Q: This site on the acylphosphatase of Bifidobacterium longum mixes aromatic rings, positively charged arginines and glycine-rich loops, so a binder has to cover greasy surfaces while satisfying the charges and backbone groups beside them.

The target sequence is: MRQSANLVRKHIVVTGLVQGVGFRYFTVTQARRLGVQGWVRNCRDGSVELEAQGSSDAVQALVEQLAIGPRWSEVSHVAVHDMPIIDETARAFGVRQ

The starting antibody Fv is: VH: QVQLVQSGAEVKKPGASVKVSCKASGYNFTTYSIHWVRQAPGQGLEWIGYIVIIDDTPYYNQKFKNRVTMTRDTSTSTAYMELSRLRSEDTAVYYCARIYMADFYTPDAMDIWGQGTTLTVSS VL: DIQMTQSPSSLSASVGDRVTITCKASQSLDKFGKKYLNWYQQKPGKAPKLLIYAASTLQSGVPSRFSGSGSGTDFTLTISPVQAEDFATYYCQQGLKLPLTFGAGTKLELK

How does this design meet the site?

A: Binder residues carry H: or L: for the heavy or light chain, target residues have no prefix, and numbering runs sequentially along each chain. Both chains surround Trp72, CDR-H2 lies along Gly20 to Tyr25, and CDR-H3 and CDR-L1 meet around Arg71. All structures are modelled, and every verdict on binding is a prediction drawn from them, not a measurement.

Q: What does H:Asp55Glu do in CDR-H2?

A: Predicted affinity rises sharply, and this candidate becomes the incumbent. Aspartate forms a salt bridge with Arg24, whereas glutamate rests against Gly22 and Arg24 and hydrogen-bonds to the backbone from Gly22 through Tyr25. In this setting, the extra methylene seems to bring the carboxylate within reach of backbone amides.

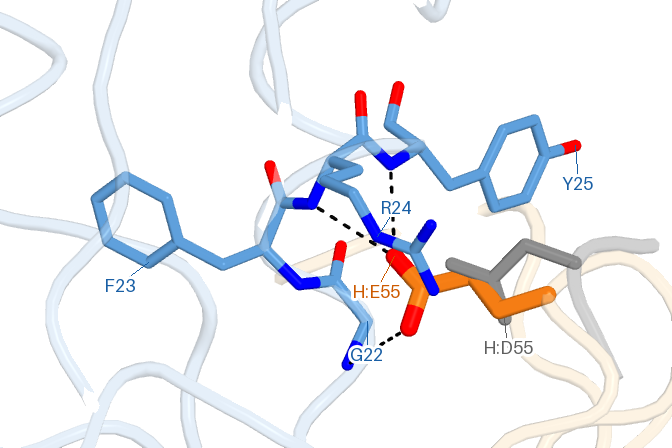
H:Asp55Glu is shown with Gly22, Phe23, Arg24 and Tyr25, with the old side chain gray, the new one orange and target residues blue. The close-ups each come from a single predicted structure, whose polar contacts are dashed; a bond that most other predictions lack is treated as absent in the text.

Q: And H:Ala102Gly, in CDR-H3?

A: Predicted affinity is essentially unchanged, so the incumbent stays. Either residue only grazes Tyr25, suggesting that the methyl group contributes little.

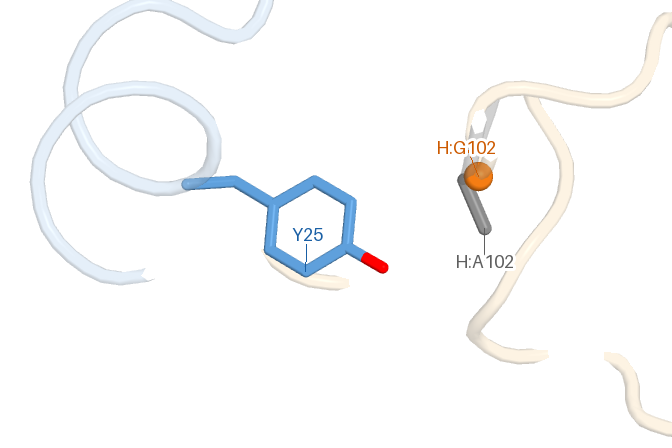
H:Ala102Gly is shown beside Tyr25.

Q: What about H:Ile99Glu in the same loop?

A: It is expected to hurt badly. Glutamate keeps isoleucine's contact with Trp72 and adds a salt bridge to Arg71, but H:Met101 loses Trp72 and H:Tyr100 loses its backbone hydrogen bond to Arg71. The new pairing probably cannot repay the cost of placing a charge in nonpolar surroundings.

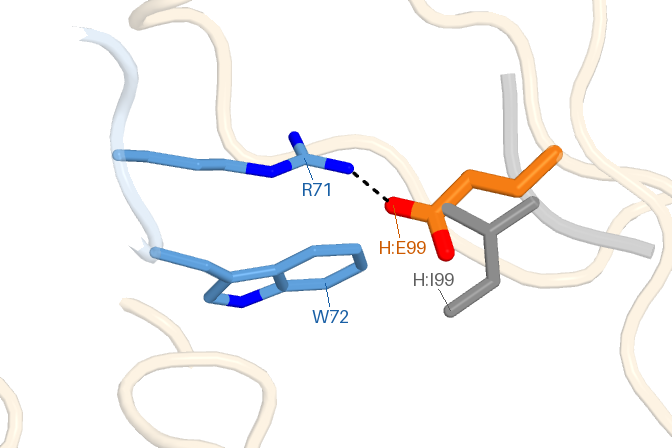
H:Ile99Glu is shown with Arg71 and Trp72.

Q: Suppose H:Ala102Gly comes with L:Leu96Ala in CDR-L3?

A: The pair is computed to be favorable, and both replacements carry forward. Before and after, H:102 only brushes Tyr25, and L:96 only brushes Arg71 and Trp72. Elsewhere, L:Lys31 gains a hydrogen bond to the Arg71 backbone, while H:Asp108 loses its salt bridge. Since glycine alone is neutral, the gain likely comes from L:Leu96Ala or the combination, but the contacts do not explain it.

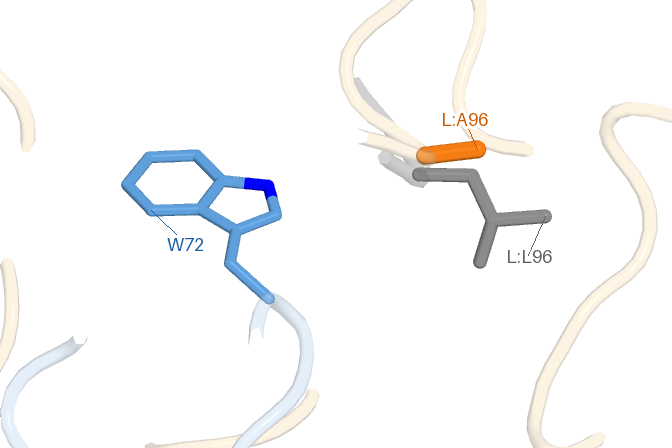
L:Leu96Ala is shown near Trp72.

Q: How does H:Tyr105Ser fare in CDR-H3?

A: Predicted affinity falls steeply. Tyrosine lies across Ile68, Gly69, Pro70 and Arg71 and hydrogen-bonds to the Gly69 backbone, while serine makes no lasting contact. This incumbent apparently has nothing to make up for the lost coverage.

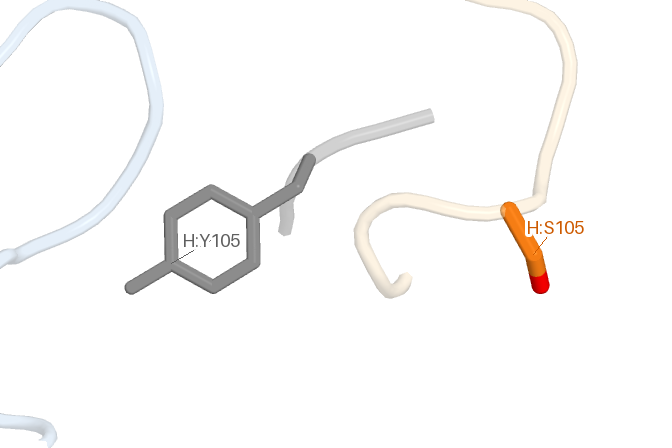
H:Tyr105Ser is shown with the old binder laid onto the new pose and no target residue close enough to draw.

Q: What if H:Tyr105Arg is paired with H:Ile54Trp in CDR-H2?

A: Predicted affinity is higher, making this the incumbent. Where isoleucine touches only Tyr25, the broader tryptophan also reaches Val28 and Val95. Arginine gives up tyrosine's packing against Pro70 and Arg71, but keeps Ile68 and the Gly69 hydrogen bond, adds Phe26, and hydrogen-bonds to Gln65. The H:Asp108 salt bridge also returns. Either replacement could contribute, and their shares cannot be separated.

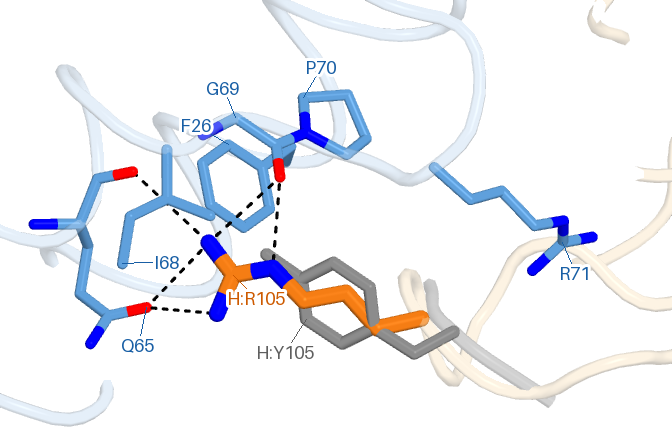
H:Tyr105Arg is shown with Phe26, Gln65 and Ile68 through Arg71.

Q: And H:Tyr50His in CDR-H2, together with H:Arg105Thr?

A: Predicted affinity holds about level, and the incumbent stays. Histidine preserves tyrosine's hydrogen bond to the Gly20 backbone and its contact with Trp72. Threonine loses arginine's network and merely skims Arg71. The contacts leave this tolerance unexplained, but a large residue at H:105 is evidently not needed in every background.

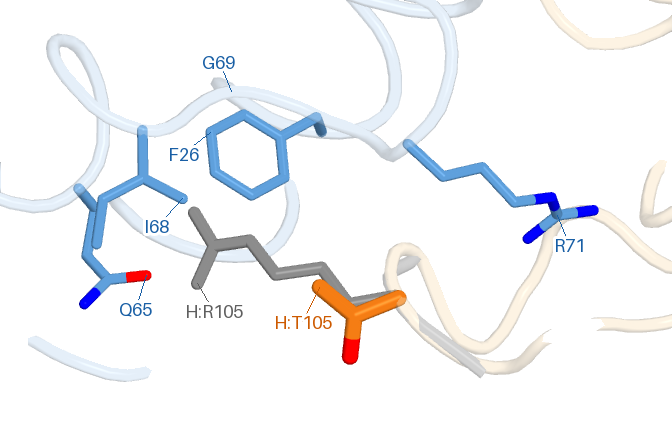
H:Arg105Thr is shown with Phe26, Gln65, Ile68, Gly69 and Arg71.

Q: What follows from H:Phe104Tyr in CDR-H3 with L:Tyr36Glu in CDR-L1?

A: This candidate is computed to be unfavorable. Phenylalanine nestles among Tyr25, Phe26, Thr29 and Pro70, with a backbone hydrogen bond to Arg71, whereas the new tyrosine touches only Ile68. At L:36, glutamate loses the ring's contact with Arg71 and forms no steady salt bridge. The added hydroxyl at H:104 may fit poorly in a largely nonpolar niche, though either replacement could be responsible.

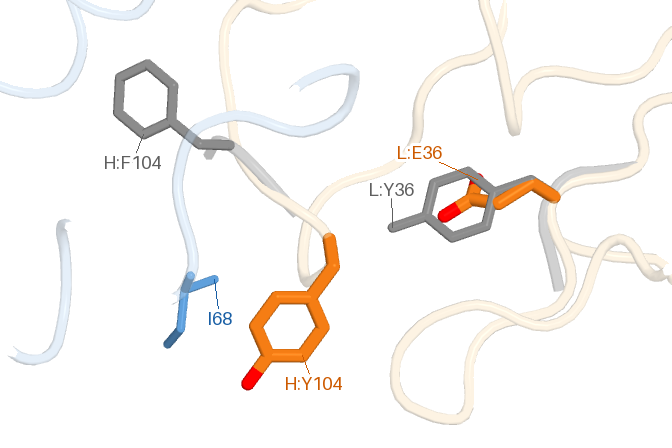
H:Phe104Tyr and L:Tyr36Glu are shown with Ile68, with the old binder laid onto the new pose.

Q: How about H:Met101Leu and H:Gly102Phe, both in CDR-H3?

A: Predicted affinity is much lower. Methionine touches both Tyr25 and Trp72, but leucine retains only Trp72. Phenylalanine picks up Tyr25, yet CDR-H2 loses contacts with Gly22 and Val28 and a hydrogen bond to Arg24. The changed bulk may unsettle that neighboring loop.

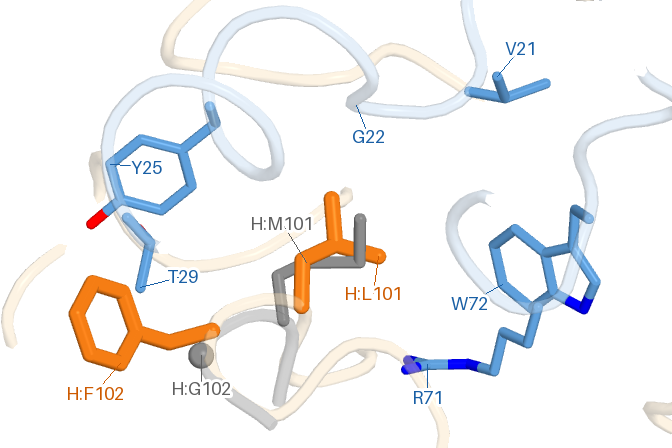
H:Met101Leu and H:Gly102Phe are shown with target residues including Gly22, Tyr25 and Trp72.

Q: What happens with H:Phe104Glu plus L:Gly95Ile in CDR-L3?

A: Together they are expected to hurt. Glutamate holds none of phenylalanine's contacts, while isoleucine keeps glycine's backbone hydrogen bond to Trp72. Trading a ring for a charge beside Tyr25 and Phe26 is a plausible cause, although that replacement is not isolated.

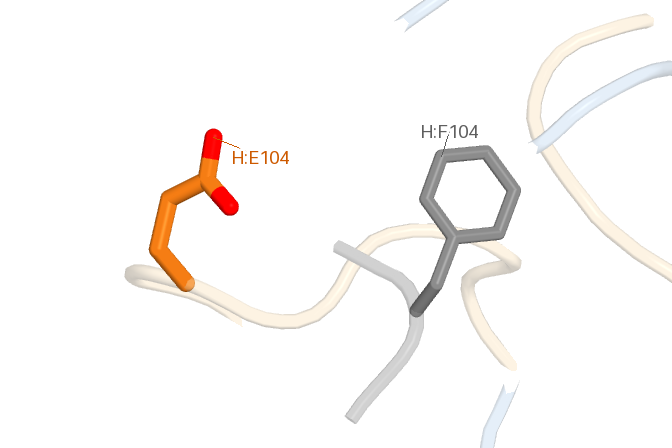
H:Phe104Glu is shown with the old binder laid onto the new pose and no target residue near enough to draw.

Q: And H:Asp108Glu in CDR-H3 with L:Leu98Tyr in CDR-L3?

A: Predicted affinity falls a long way. In the incumbent, the aspartate pairs with Arg71 and the leucine sits against Trp72. Both replacements are larger and might crowd those partners, but this candidate cannot be placed reliably on the target, so its contacts are uncertain.

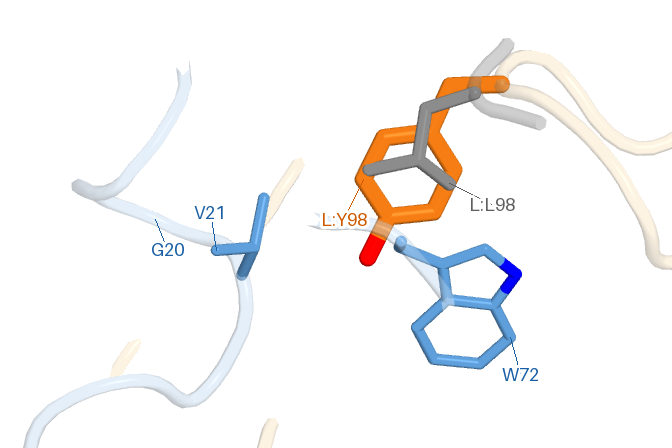
L:Leu98Tyr is shown with Gly20, Val21 and Trp72.

Q: What about H:Gly102Ala with L:Phe32Asn in CDR-L1?

A: Predicted affinity is lower. Alanine, like glycine, scarcely reaches Tyr25, while asparagine loses phenylalanine's packing against Ile68 and Arg71. Because alanine and glycine are interchangeable in an earlier background, the missing ring is the likelier cause.

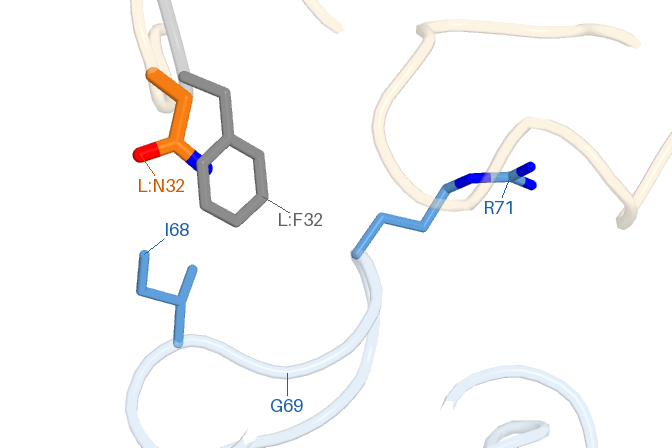
L:Phe32Asn is shown with Ile68, Gly69 and Arg71.

Q: And L:Phe32Val, combined with H:Asp103Thr in CDR-H3?

A: That is computed to be strongly unfavorable. Valine also fails to hold Ile68 and Arg71, suggesting that a nonpolar residue here needs enough reach. Threonine loses aspartate's backbone hydrogen bond to Arg71, although H:Gly102 gains one, and CDR-H2 loses packing against Gly20. The blame may be shared.

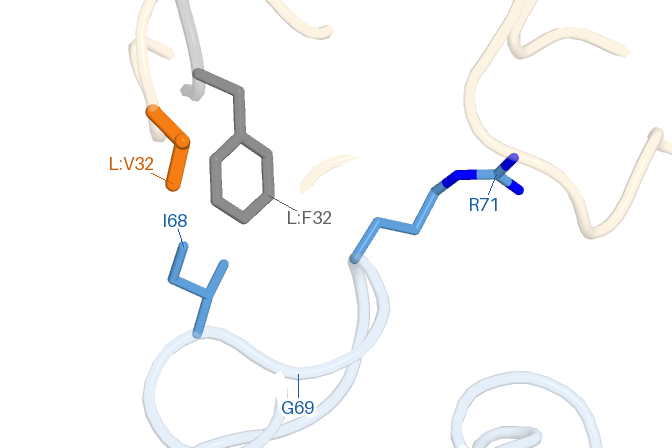
L:Phe32Val is shown with Ile68, Gly69 and Arg71.

Q: What does H:Phe104Leu do alone?

A: It is expected to hurt. Leucine keeps Tyr25, Phe26, Pro70 and the backbone bond to Arg71, but exchanges Thr29 for Gly22. Other binder residues lose contacts with Gly20, Gly22 and Trp72. A flat phenyl ring seems to fill this niche better than a branched chain.

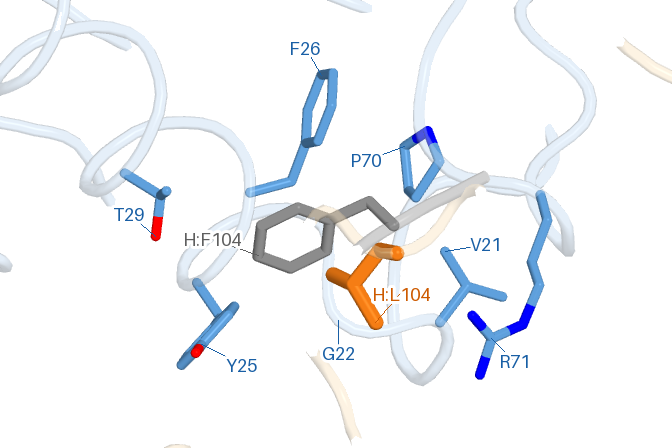
H:Phe104Leu is shown with target residues including Gly22, Tyr25, Phe26, Thr29 and Pro70.

Q: How do H:Thr31Ile in CDR-H1 and H:Tyr50Trp fare?

A: Predicted affinity falls. Either residue at H:31 sits at the fringe of Tyr25. Tryptophan keeps tyrosine's contacts with Gly20 and Trp72 and even adds Val21, so the contacts do not account for the decline.

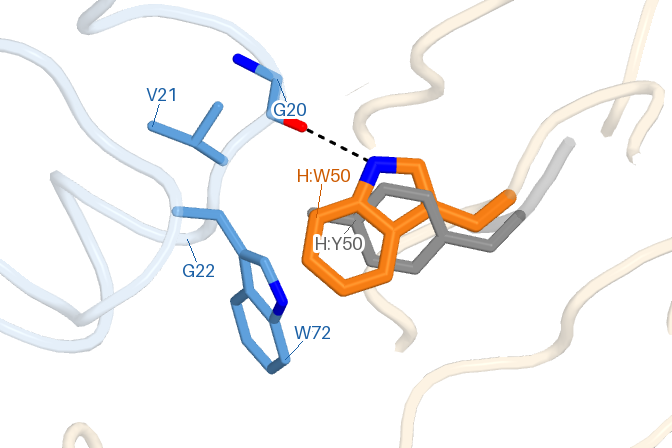
H:Tyr50Trp is shown with Gly20, Val21, Gly22 and Trp72.

Q: And H:Tyr50His with H:Glu55Asp?

A: There is no appreciable change in predicted affinity, and the incumbent stays. Histidine again keeps Gly20 and Trp72. Aspartate still touches Arg24 and keeps a backbone hydrogen bond to it, but lacks glutamate's Gly22 contact, its Phe23 bond and the salt bridge it makes in this incumbent. Glutamate's earlier advantage may therefore depend on its surroundings, or histidine may offset its loss.

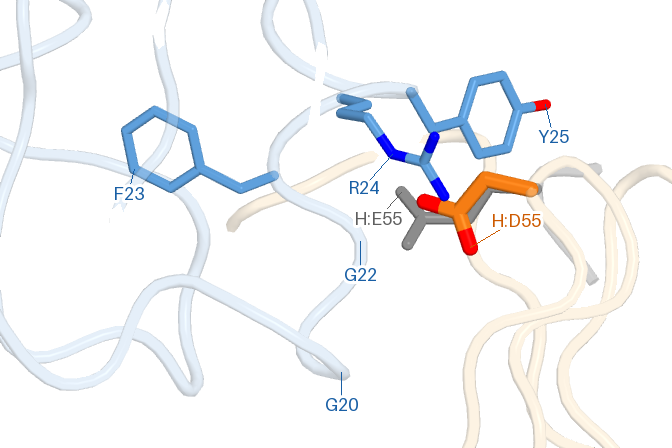
H:Glu55Asp is shown with Gly20 and Gly22 through Tyr25.

Q: Which candidate is best overall?

A: It is the one carrying H:Ile54Trp, H:Asp55Glu, H:Ala102Gly, H:Tyr105Arg and L:Leu96Ala. Its predicted affinity is much higher than the starting design's, and its interface is modelled with confidence.

Its sequence is: VH: QVQLVQSGAEVKKPGASVKVSCKASGYNFTTYSIHWVRQAPGQGLEWIGYIVIWEDTPYYNQKFKNRVTMTRDTSTSTAYMELSRLRSEDTAVYYCARIYMGDFRTPDAMDIWGQGTTLTVSS VL: DIQMTQSPSSLSASVGDRVTITCKASQSLDKFGKKYLNWYQQKPGKAPKLLIYAASTLQSGVPSRFSGSGSGTDFTLTISPVQAEDFATYYCQQGAKLPLTFGAGTKLELK

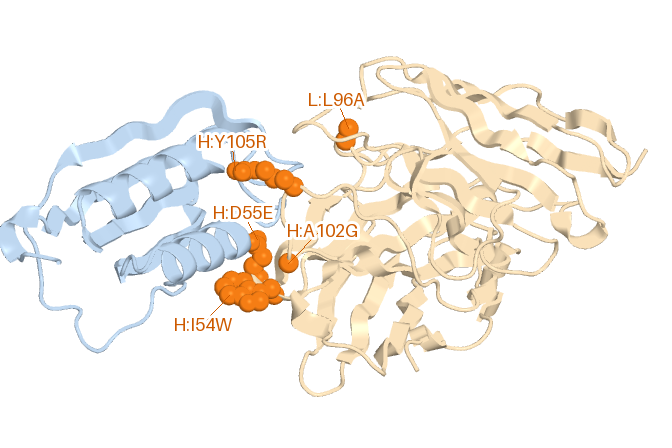
The whole final complex is shown with the target pale blue, the binder pale orange and the side chains that differ from the start as orange spheres.

Q: What does this target want from a binder?

A: The predictions favor an uncharged enclosure for Trp72, including H:Ile99, H:Met101, L:Leu98, L:Leu100 and tyrosine or histidine at H:50. Around Arg71 they favor the rings of L:Phe32 and L:Tyr36, with H:Asp108 supplying the opposite charge. Phenylalanine is the preferred residue at H:104, against Tyr25, Phe26, Thr29 and Pro70.

They also favor an acid at H:55 beside Arg24, with glutamate the safer choice, and H:Trp54 over Tyr25, Val28 and Val95 together with H:Arg105, although what H:105 needs depends on context. Small residues suffice at H:102 and L:96.

The predictions argue against an acid at H:99, against serine in place of tyrosine at H:105, and against giving up the phenyl rings at H:104 and L:32. An added contact or salt bridge does not by itself mean higher predicted affinity, particularly when neighboring contacts are lost.